Biochemist: This site on interleukin-1 alpha from Macaca fascicularis mixes greasy side chains with charged ones, on strands next to a polar loop. How does a nanobody cover the first kind without leaving the second short of water or partners?

The target is: SAPFSFLSNMTYHFIRIIKHEFILNDTLNQTIIRANDQYLTAAAIHNLDEAVKFDMGAYTSSKDDTKVPVILRISKTQLYVSAQDEDQPVLLKEMPEIPKTITGSETNFLFFWETHGTKNYFISVAHPNLFIATKHDNWVCLAKGLPSITDFQILENQA

The starting nanobody is: EVQLVESGGGLVQAGGSLRLSCAASGFSISTSIMDWYRQAPGKQRVVVASIMRGTVLSYSNSVKGRFTISRDNAKNTVYLQMNSLKPEDTAVYYCAATVWEESGDVPEYWGQGTQVTVSS

Backbone model:
Amino acid sequence: SAPFSFLSNMTYHFIRIIKHEFILNDTLNQTIIRANDQYLTAAAIHNLDEAVKFDMGAYTSSKDDTKVPVILRISKTQLYVSAQDEDQPVLLKEMPEIPKTITGSETNFLFFWETHGTKNYFISVAHPNLFIATKHDNWVCLAKGLPSITDFQILENQA
Amino acid sequence: EVQLVESGGGLVQAGGSLRLSCAASGFSISTSIMDWYRQAPGKQRVVVASIMRGTVLSYSNSVKGRFTISRDNAKNTVYLQMNSLKPEDTAVYYCAATVWEESGDVPEYWGQGTQVTVSS
């Protein structure tokens, strides 16, 4: 049998931060906010200061591919969104800096960013069938789709 | 060595179109972020459009709907199609690249620029 999938052997190299201080809203008009030091949740908010602001860092590999692997960091922090298993919350993990190289289990920090019109999807590189997702009164998690919401609007500070 | 060479600039009347090209050598655009910047007289350089692989990363609000960034990996070339040009689009347009390195910060490379002048 094959020892590993092609994706499990990939090395990803950091290029640069491509988006700064953006907010994520789901299709139920909920905004991603901090639940605590480790978890994120989605809630209707009236003050955008409550929203988590993210930075998006782009990675590449030697494989010619149309997908863009990204890391998501809470702006002005050293906290990074990390995948866990299906239906488990995404975890905020501290790292001293954006990793210049990602392989192996560190791919839990990587998500393929895909767009369809104004809809944005973040597919786990480590768990390619799972998306960052929201659900009423629950932590932000990884899910395959409904009943969880997997499409987001990115709201940027326009200059 | 890494080199970016822009072409296609010129003088055009308002409402007209131009297509800028940026030929890259010394690296593959397929593994890099490619940007178009512009610098209007007396102003700082600002990003206009960015592309990585087959995905447009962004357009500035001032050009959205009028400009289209694209690439041709076989020619190692990035394009900027500029339609419905306005006098405020007058600027030197620069191609820029962000590539990766294993041992340091990703270098940022710039072309010499191409002048676009839009007359009223």
């Amino acid at each position: 049998s094959a020892p590993f999938s092609f994706l499990s052997n990939m090395t990803y190299h950091f290029i640069r931060i491509i988006k700064h201080e953006f907010i994520l809203n789901d299709t139920l008009n909920q905004t991603i906010i901090r639940a605590n030091d480790q978890y994120l949740t989605a809630a209707a908010i009236h003050n955008l200061d409550e929203a988590v602001k993210f930075d998006m860092g782009a990675y590449t590999s030697s494989k010619d591919d149309t997908k863009v692997p990204v890391i998501l960091r809470i702006s002005k922090t050293q906290l990074y969104v990390s995948a866990q298993d299906e239906d488990q919350p995404v975890l905020l993990k501290e790292m001293p800096e954006i990793p210049k190289t990602i392989t192996g289990s560190e791919t839990n920090f990587l998500f393929f960013w895909e767009t369809h019109g104004t809809k944005n999807y973040f597919i786990s590189v480590a768990h390619p069938n799972l998306f960052i997702a929201t659900k009423h009164d629950n932590w932000v998690c990884l899910a395959k789709g409904l009943p969880s919401i997997t499409d987001f609007q990115i709201l940027e500070n326009q200059a | 060595e890494v080199q970016l060479v822009e072409s296609g600039g010129g003088l055009v009347q308002a409402g007209g179109s131009l297509r800028l090209s940026c030929a890259a050598s010394g690296f593959s655009i397929s593994t890099s972020i490619m940007d178009w910047y512009r610098q209007a007289p007396g102003k700082q350089r600002v990003v206009v459009a960015s592309i990585m692989r087959g995905t447009v990363l962004s357009y500035s609000n001032s050009v959205k709907g009028r400009f289209t960034i694209s690439r041709d990996n076989a020619k190692n070339t990035v394009y900027l199609q500029m339609n419905s040009l306005k006098p405020e689009d007058t600027a030197v347009y620069y191609c820029a690249a962000t590539v990766w390195e294993e041992s340091g910060d990703v270098p940022e490379y710039w072309g010499q620029g191409t002048q676009v002048t839009v007359s009223s």

Structural biologist: We can compare mutants, bearing in mind that all the structures and outcomes are predicted rather than measured. Numbering runs sequentially along each chain, not by an antibody scheme. Swaps are always in the binder, and the residues they touch are the target's.

Biochemist: Take Asp35Phe + Ser50Gln + Arg53Asn. Asp35 forms a salt bridge with target Arg16, which Ser50 grazes. Arg53 hydrogen-bonds to Thr60 and the loop backbone.

Structural biologist: That mutant ranks far worse than the start. Phe35 lies against Arg16, Gln50 hydrogen-bonds to it, and Asn53 bonds to the backbone of Asp65 and Lys67. Losing the salt bridge is a plausible cause, though the swaps can't be separated.

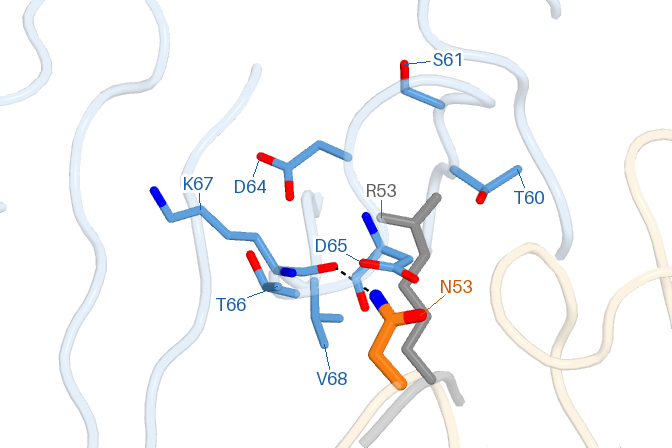
Arg53Asn near target Thr60, Asp65 and Lys67, with the old side chain gray, the new one orange and target residues blue. In every panel, a dashed line is a polar contact in that particular model; only those that persist from model to model count as bonds in the text.

Biochemist: And Arg53Thr + Leu57Glu + Thr98Trp? Arg53 holds the loop, Leu57 rests on Ile18 and Trp113, and Thr98 touches Ile15 and hydrogen-bonds to Arg16.

Structural biologist: Predicted binding is weaker. Thr53 bonds to the Lys67 backbone and Trp98 covers Ile15 and Arg16, but Glu57 finds no steady partner. The binder shifts and loses its Asp35 salt bridge. A carboxylate probably suits leucine's hydrophobic patch poorly.

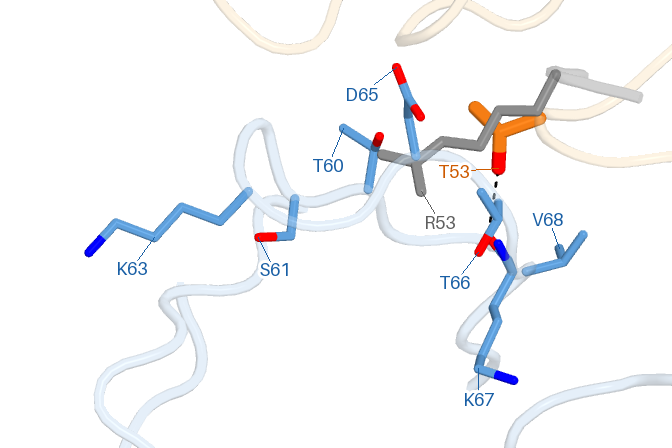
Arg53Thr beside target Thr60, Asp65 and Lys67.

Biochemist: What about Asp35Tyr alone, replacing the charged partner of target Arg16?

Structural biologist: It ranks worse. Tyr35 hydrogen-bonds to Arg16, but the salt bridge goes, as does the bond from binder Thr98. This suggests that a neutral hydrogen bond can't replace the negative charge.

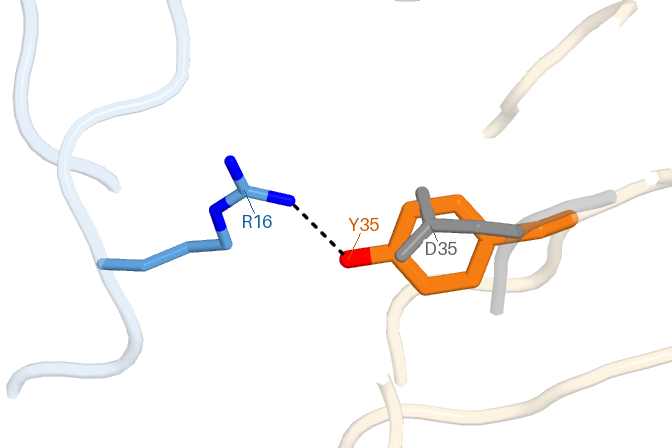
Asp35Tyr with target Arg16.

Biochemist: Consider Arg53Tyr + Thr55Tyr + Trp100Leu. Arg53 bonds to the loop, Thr55 touches Val68, and Trp100 lies on His13 and Thr60.

Structural biologist: The predicted effect is about neutral, so the start remains the current lead. Both tyrosines settle along the loop, with Tyr53 keeping the Thr60 bond, while Leu100 only brushes Ile15. Gains on the loop may offset the lost tryptophan surface.

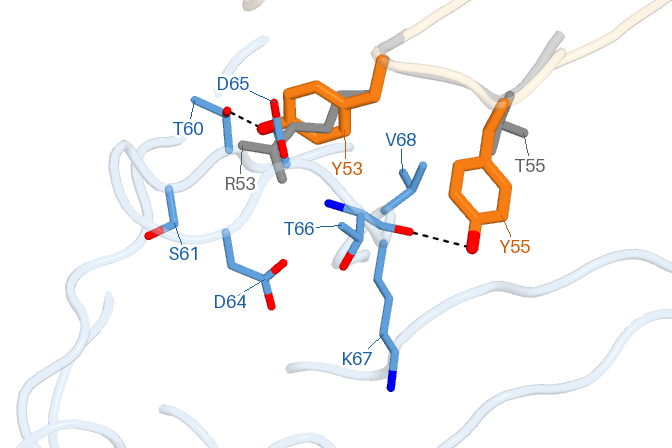
Arg53Tyr + Thr55Tyr beside target Thr60 and Asp65 through Val68.

Biochemist: How does Thr31Ser + Ile33Arg + Thr98Ile fare? Thr31 skims Ile15, Thr60 and Ser61, while Ile33 and Thr98 both meet Ile15 and Arg16.

Structural biologist: Predicted binding is far weaker, and no reliable pose emerges. I suspect that Arg33 brings positive charge too near target Arg16, and Ile98 also lacks the hydroxyl that bonds to it.

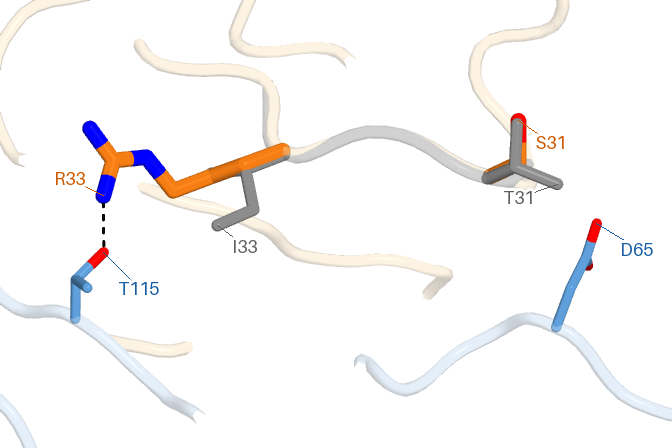
Ile33Arg + Thr31Ser with target Asp65 and Thr115, the old binder overlaid on the new pose.

Biochemist: Then Ser50Trp + Met52Ile + Arg53Asn? Ser50 hardly reaches Arg16, Met52 sits among Ile15, Thr60 and Val68, and Arg53 has its loop bonds.

Structural biologist: This ranks far worse. The binder's placement is uncertain, so contacts can't explain it. Crowding by tryptophan or a poor fit of branched isoleucine are possibilities.

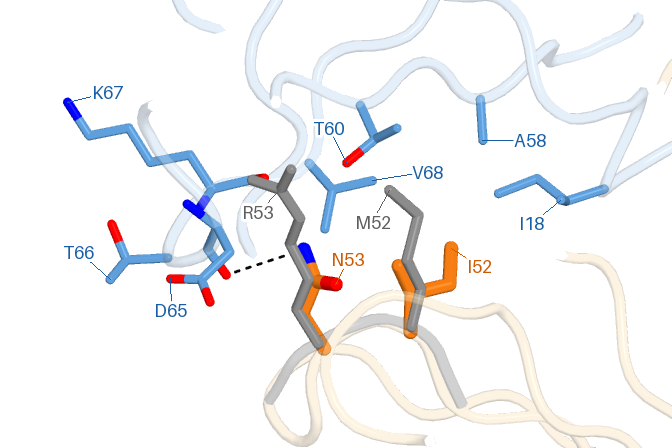
Arg53Asn + Met52Ile with target Ala58, Thr60 and Val68.

Biochemist: What of Thr55Glu + Thr98Tyr + Trp100Asn? The old residues touch Val68, then Ile15 and Arg16, then His13 and Thr60, respectively.

Structural biologist: The predicted effect is strongly negative, with no dependable pose. Two packing residues become more polar and a small one becomes bulky, and any of these could be responsible.

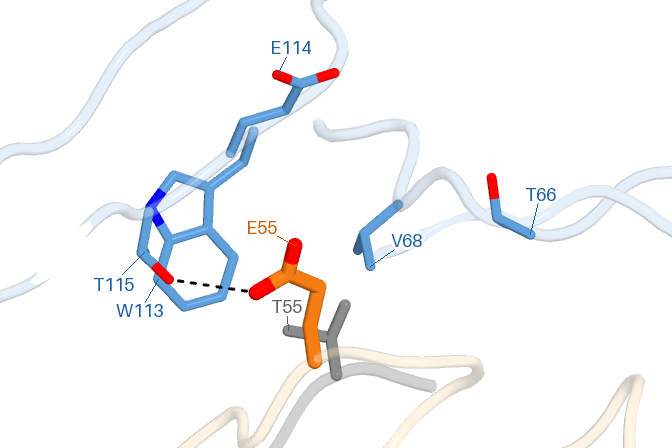
Thr55Glu with target Thr66, Val68 and Trp113.

Biochemist: Take Ser28Thr + Thr31Ile + Arg53Gly. Ser28 has no steady contact, Thr31 has only glancing ones, and Arg53 bonds to Thr60 and the backbone of Ser61, Lys63 and Lys67.

Structural biologist: It ranks better and becomes the current lead. Ile31 makes a backbone hydrogen bond to Thr60 and leans on Asp65, as does binder Ser30. Gly53 just grazes Asp65, and Thr28 stays free. Arginine's bonds appear dispensable here, perhaps because the binder's CDR1 takes over at the loop.

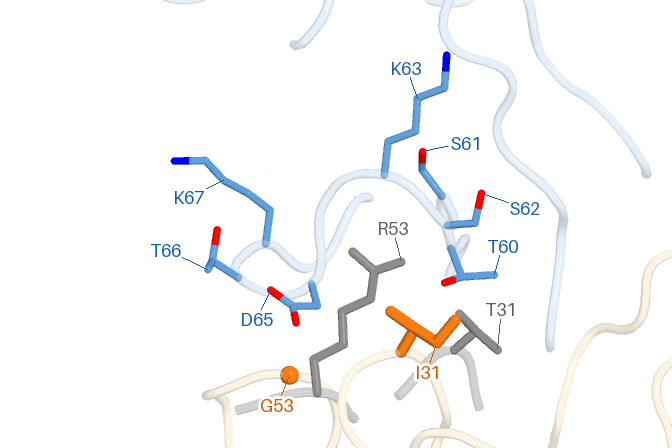
Arg53Gly + Thr31Ile beside target Thr60, Ser61 and Asp65.

Biochemist: On that lead, Met52 touches Thr60 and Val68. What does Met52Asn do?

Structural biologist: Predicted binding becomes far weaker, and the binder can't be placed with confidence. A short polar amide probably can't supply the nonpolar contact this position needs.

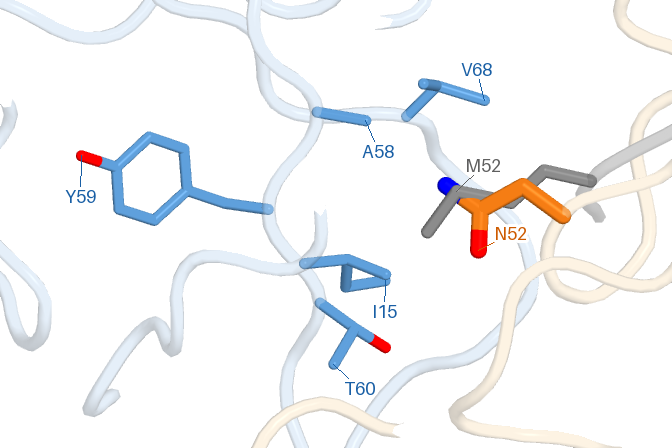
Met52Asn with target Ile15, Thr60 and Val68.

Biochemist: And Met52Phe, at that same contact with Thr60 and Val68?

Structural biologist: It ranks slightly better and is carried forward. Phe52 keeps both partners and adds Ile15, Ala58 and Tyr59. The ring seems to cover this largely nonpolar surface more fully.

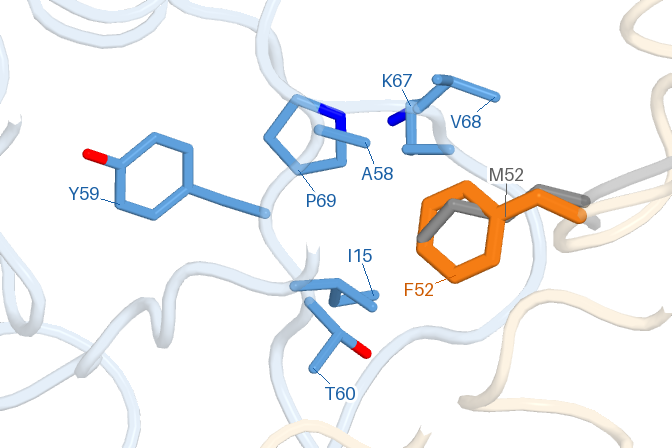
Met52Phe with target Ile15, Ala58, Tyr59, Thr60 and Val68.

Biochemist: What about Ile31Ser + Ser32Asn + Asp105Ser? Ile31 bonds to Thr60 and now touches Ser62, Ser32 has no regular partner, and Asp105 skims Arg16 and Ile17.

Structural biologist: The ranking hardly moves, and the current lead stays. Ser31 keeps the Thr60 bond and touches Asp65, while the other two make no lasting contact. That bond uses the binder's backbone, which may explain why serine serves.

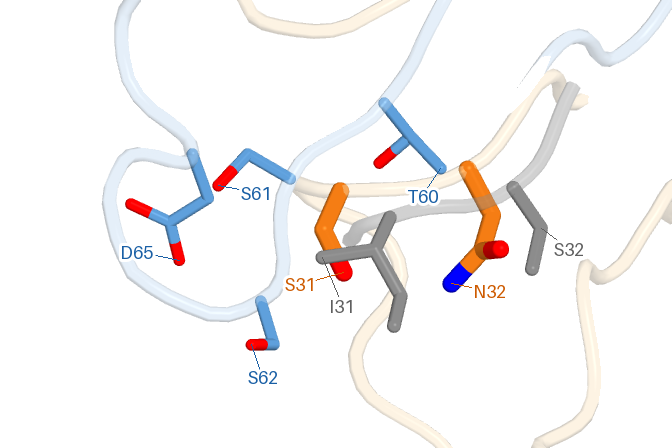
Ile31Ser + Ser32Asn near target Thr60, Ser62 and Asp65.

Biochemist: Consider Ser30Arg + Ile33Asp + Gly53Tyr. Ser30 hydrogen-bonds to Asp65, Gly53 grazes it, and Ile33 rests on Ile15 and Arg16.

Structural biologist: That mutant ranks far worse and has no trustworthy pose. The new charges look complementary on paper, but Asp33 would remove hydrophobic cover from target Ile15. That is my suspicion, though the other swaps may contribute.

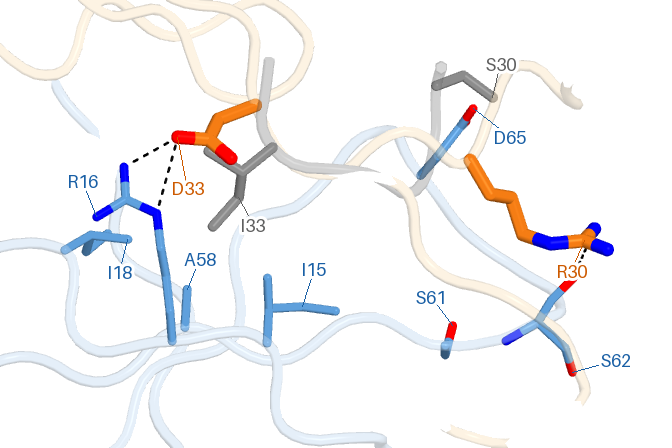
Ile33Asp + Ser30Arg with target Ile15, Arg16 and Asp65.

Biochemist: How about Thr28Ser + Ile31Thr + Val56Thr? Of these, only Ile31 has steady contacts, with Thr60 and Ser62.

Structural biologist: Predicted binding is essentially unchanged, so the swaps aren't kept. Thr31 loses the Thr60 bond, Thr56 brushes Trp113, and binder Asn61 gains a bond to Gln158. Two swaps restore starting residues, which hints that Gly53 matters to the earlier gain without proving it.

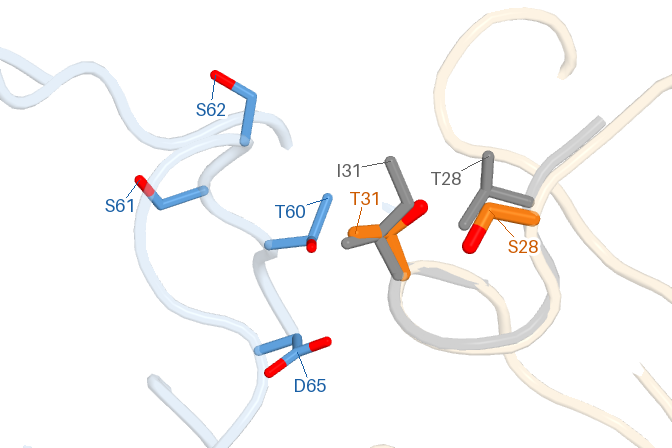
Ile31Thr + Thr28Ser with target Thr60, Ser62 and Asp65.

Biochemist: And Ile29Val + Gly54Arg + Thr98Ser? The first two have no steady partners, while Thr98 touches Ile15 and bonds to Arg16.

Structural biologist: It ranks about level, leaving the current lead in place. Ser98 keeps the Arg16 bond but leaves Ile15. Binder Arg54 and Arg71 form salt bridges with Asp65, which loses its bond from binder Ser30. Such bridges may gain little over contact with water.

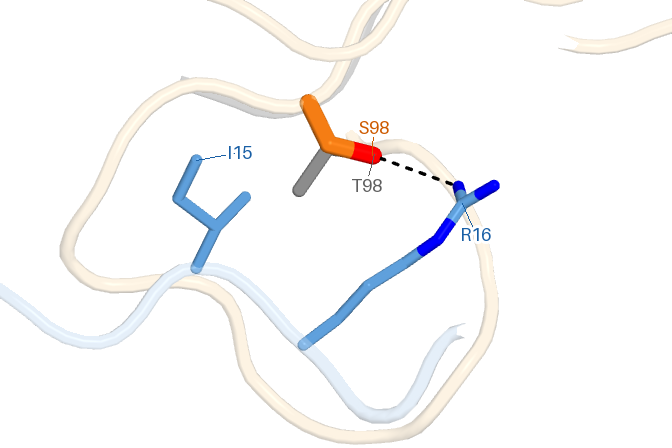
Thr98Ser beside target Ile15 and Arg16.

Biochemist: Then Thr98Asn + Asp105Glu + Glu108Leu? Thr98 meets Ile15 and Arg16, Asp105 skims Arg16 and Ile17, and Glu108 has no stable contact.

Structural biologist: The predicted effect is slightly positive, making this the current lead. Asn98 still touches Ile15 and bonds to Arg16, while Glu105 and Leu108 stay clear. Binder Trp100 gains a bond to His13 and binder Val106 reaches Ile15, so a small CDR3 adjustment may be responsible.

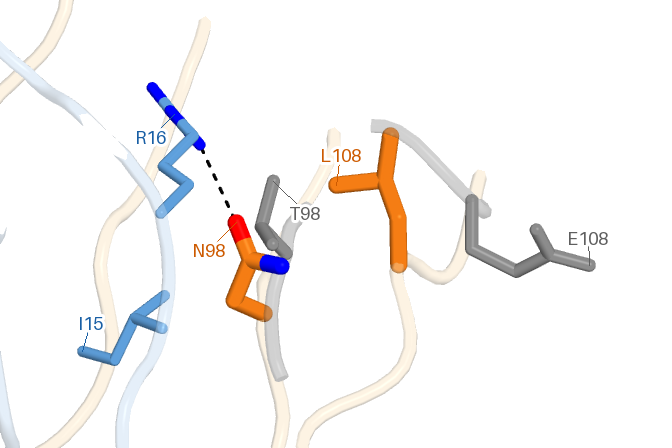
Thr98Asn + Glu108Leu with target Ile15 and Arg16.

Biochemist: What does Ser58Asp + Asn98Thr + Leu108Glu do? Only Asn98 engages the target, at Ile15 and Arg16.

Structural biologist: It ranks slightly better, and all three swaps are kept. Thr98 lies against both partners and retains the hydrogen bond, and Glu108 grazes Arg16. Asp58 sits near the like-charged target Glu156, so the contacts don't readily explain the gain.

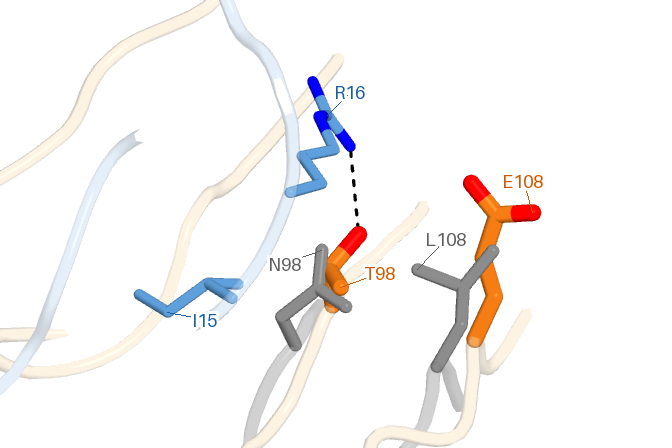
Asn98Thr + Leu108Glu with target Ile15 and Arg16.

Biochemist: With Asp58 near target Glu156, what happens with Asp58Arg?

Structural biologist: Predicted binding is far weaker. Arg58 forms no bridge to Glu156 and merely brushes Ala159, while binder Ile31 loses its Thr60 bond and Phe52 loses Tyr59. Repulsion from nearby target Lys19 is conceivable, but the contacts don't establish it.

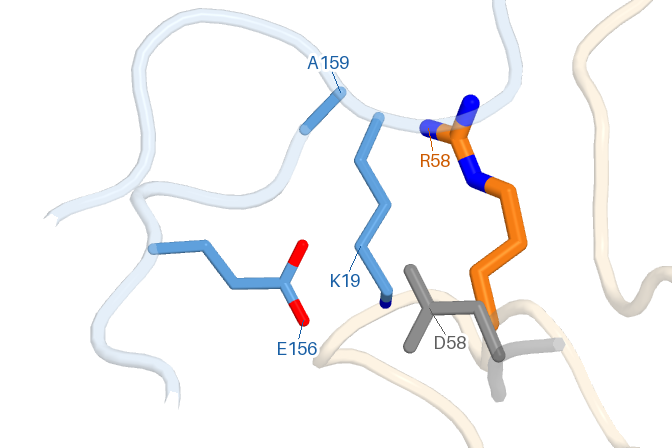
Asp58Arg with target Lys19, Glu156 and Ala159.

Biochemist: Take Ile33Trp + Leu57Val + Asp58His. Ile33 covers Ile15 and Arg16, Leu57 covers Ile18 and Trp113, and Asp58 neighbors Glu156.

Structural biologist: The predicted effect is strongly negative, and the pose is unresolved. Tryptophan may be too large for its space and valine too short, but neither is tested alone.

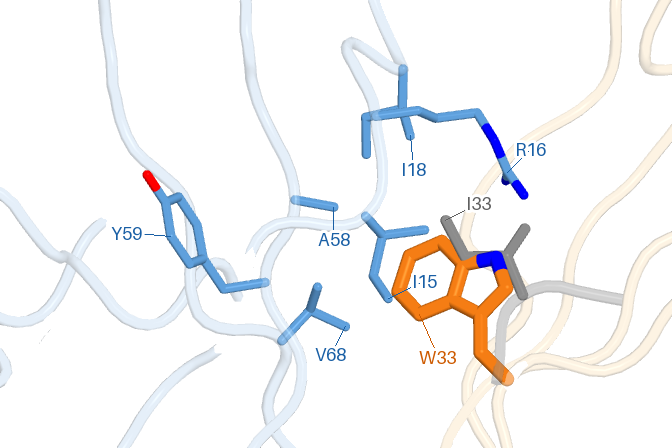
Ile33Trp with target Ile15, Arg16 and Ile18.

Biochemist: Which design ranks best overall?

Structural biologist: The current lead, which differs from the start by Ser28Thr + Thr31Ile + Met52Phe + Arg53Gly + Ser58Asp + Asp105Glu. It ranks far better than the start, with a confidently predicted interface.

Its sequence is: EVQLVESGGGLVQAGGSLRLSCAASGFTISISIMDWYRQAPGKQRVVVASIFGGTVLDYSNSVKGRFTISRDNAKNTVYLQMNSLKPEDTAVYYCAATVWEESGEVPEYWGQGTQVTVSS

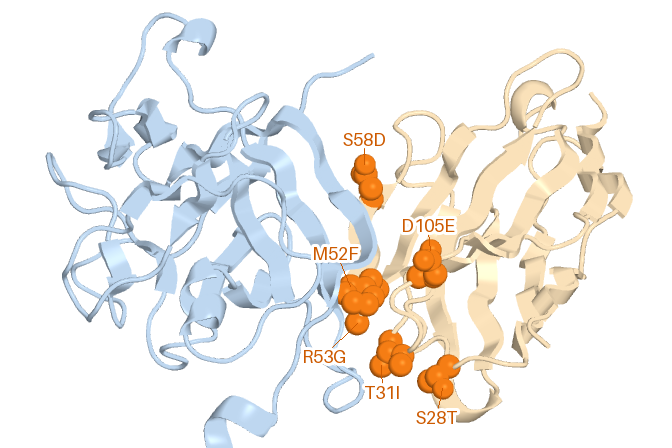
The final complex, with the target pale blue, the binder pale orange and side chains that differ from the start as orange spheres.

Biochemist: So what does this target want from a binder?

Structural biologist: The predictions favor hydrophobic cover around a satisfied target Arg16. On the binder, that means Ile33 over Ile15 and Arg16, an aromatic Phe52 reaching Ile15 and Val68, and Leu57 on Ile18 and Trp113, with Trp100 on His13 and Thr60. Binder Asp35 supplies the countercharge for Arg16, and position 98 suits a small hydrogen-bonding residue such as threonine or asparagine. Binder positions 30 and 31 meet Asp65 and Thr60, and glycine suffices at 53.

Single swaps argue against tyrosine at 35, asparagine at 52 and arginine at 58. Combined swaps warn, less firmly, against charge or bulk at 33, an acid at 57 and large rings at 98. Extra polar contacts with the target's loop don't by themselves promise stronger predicted binding.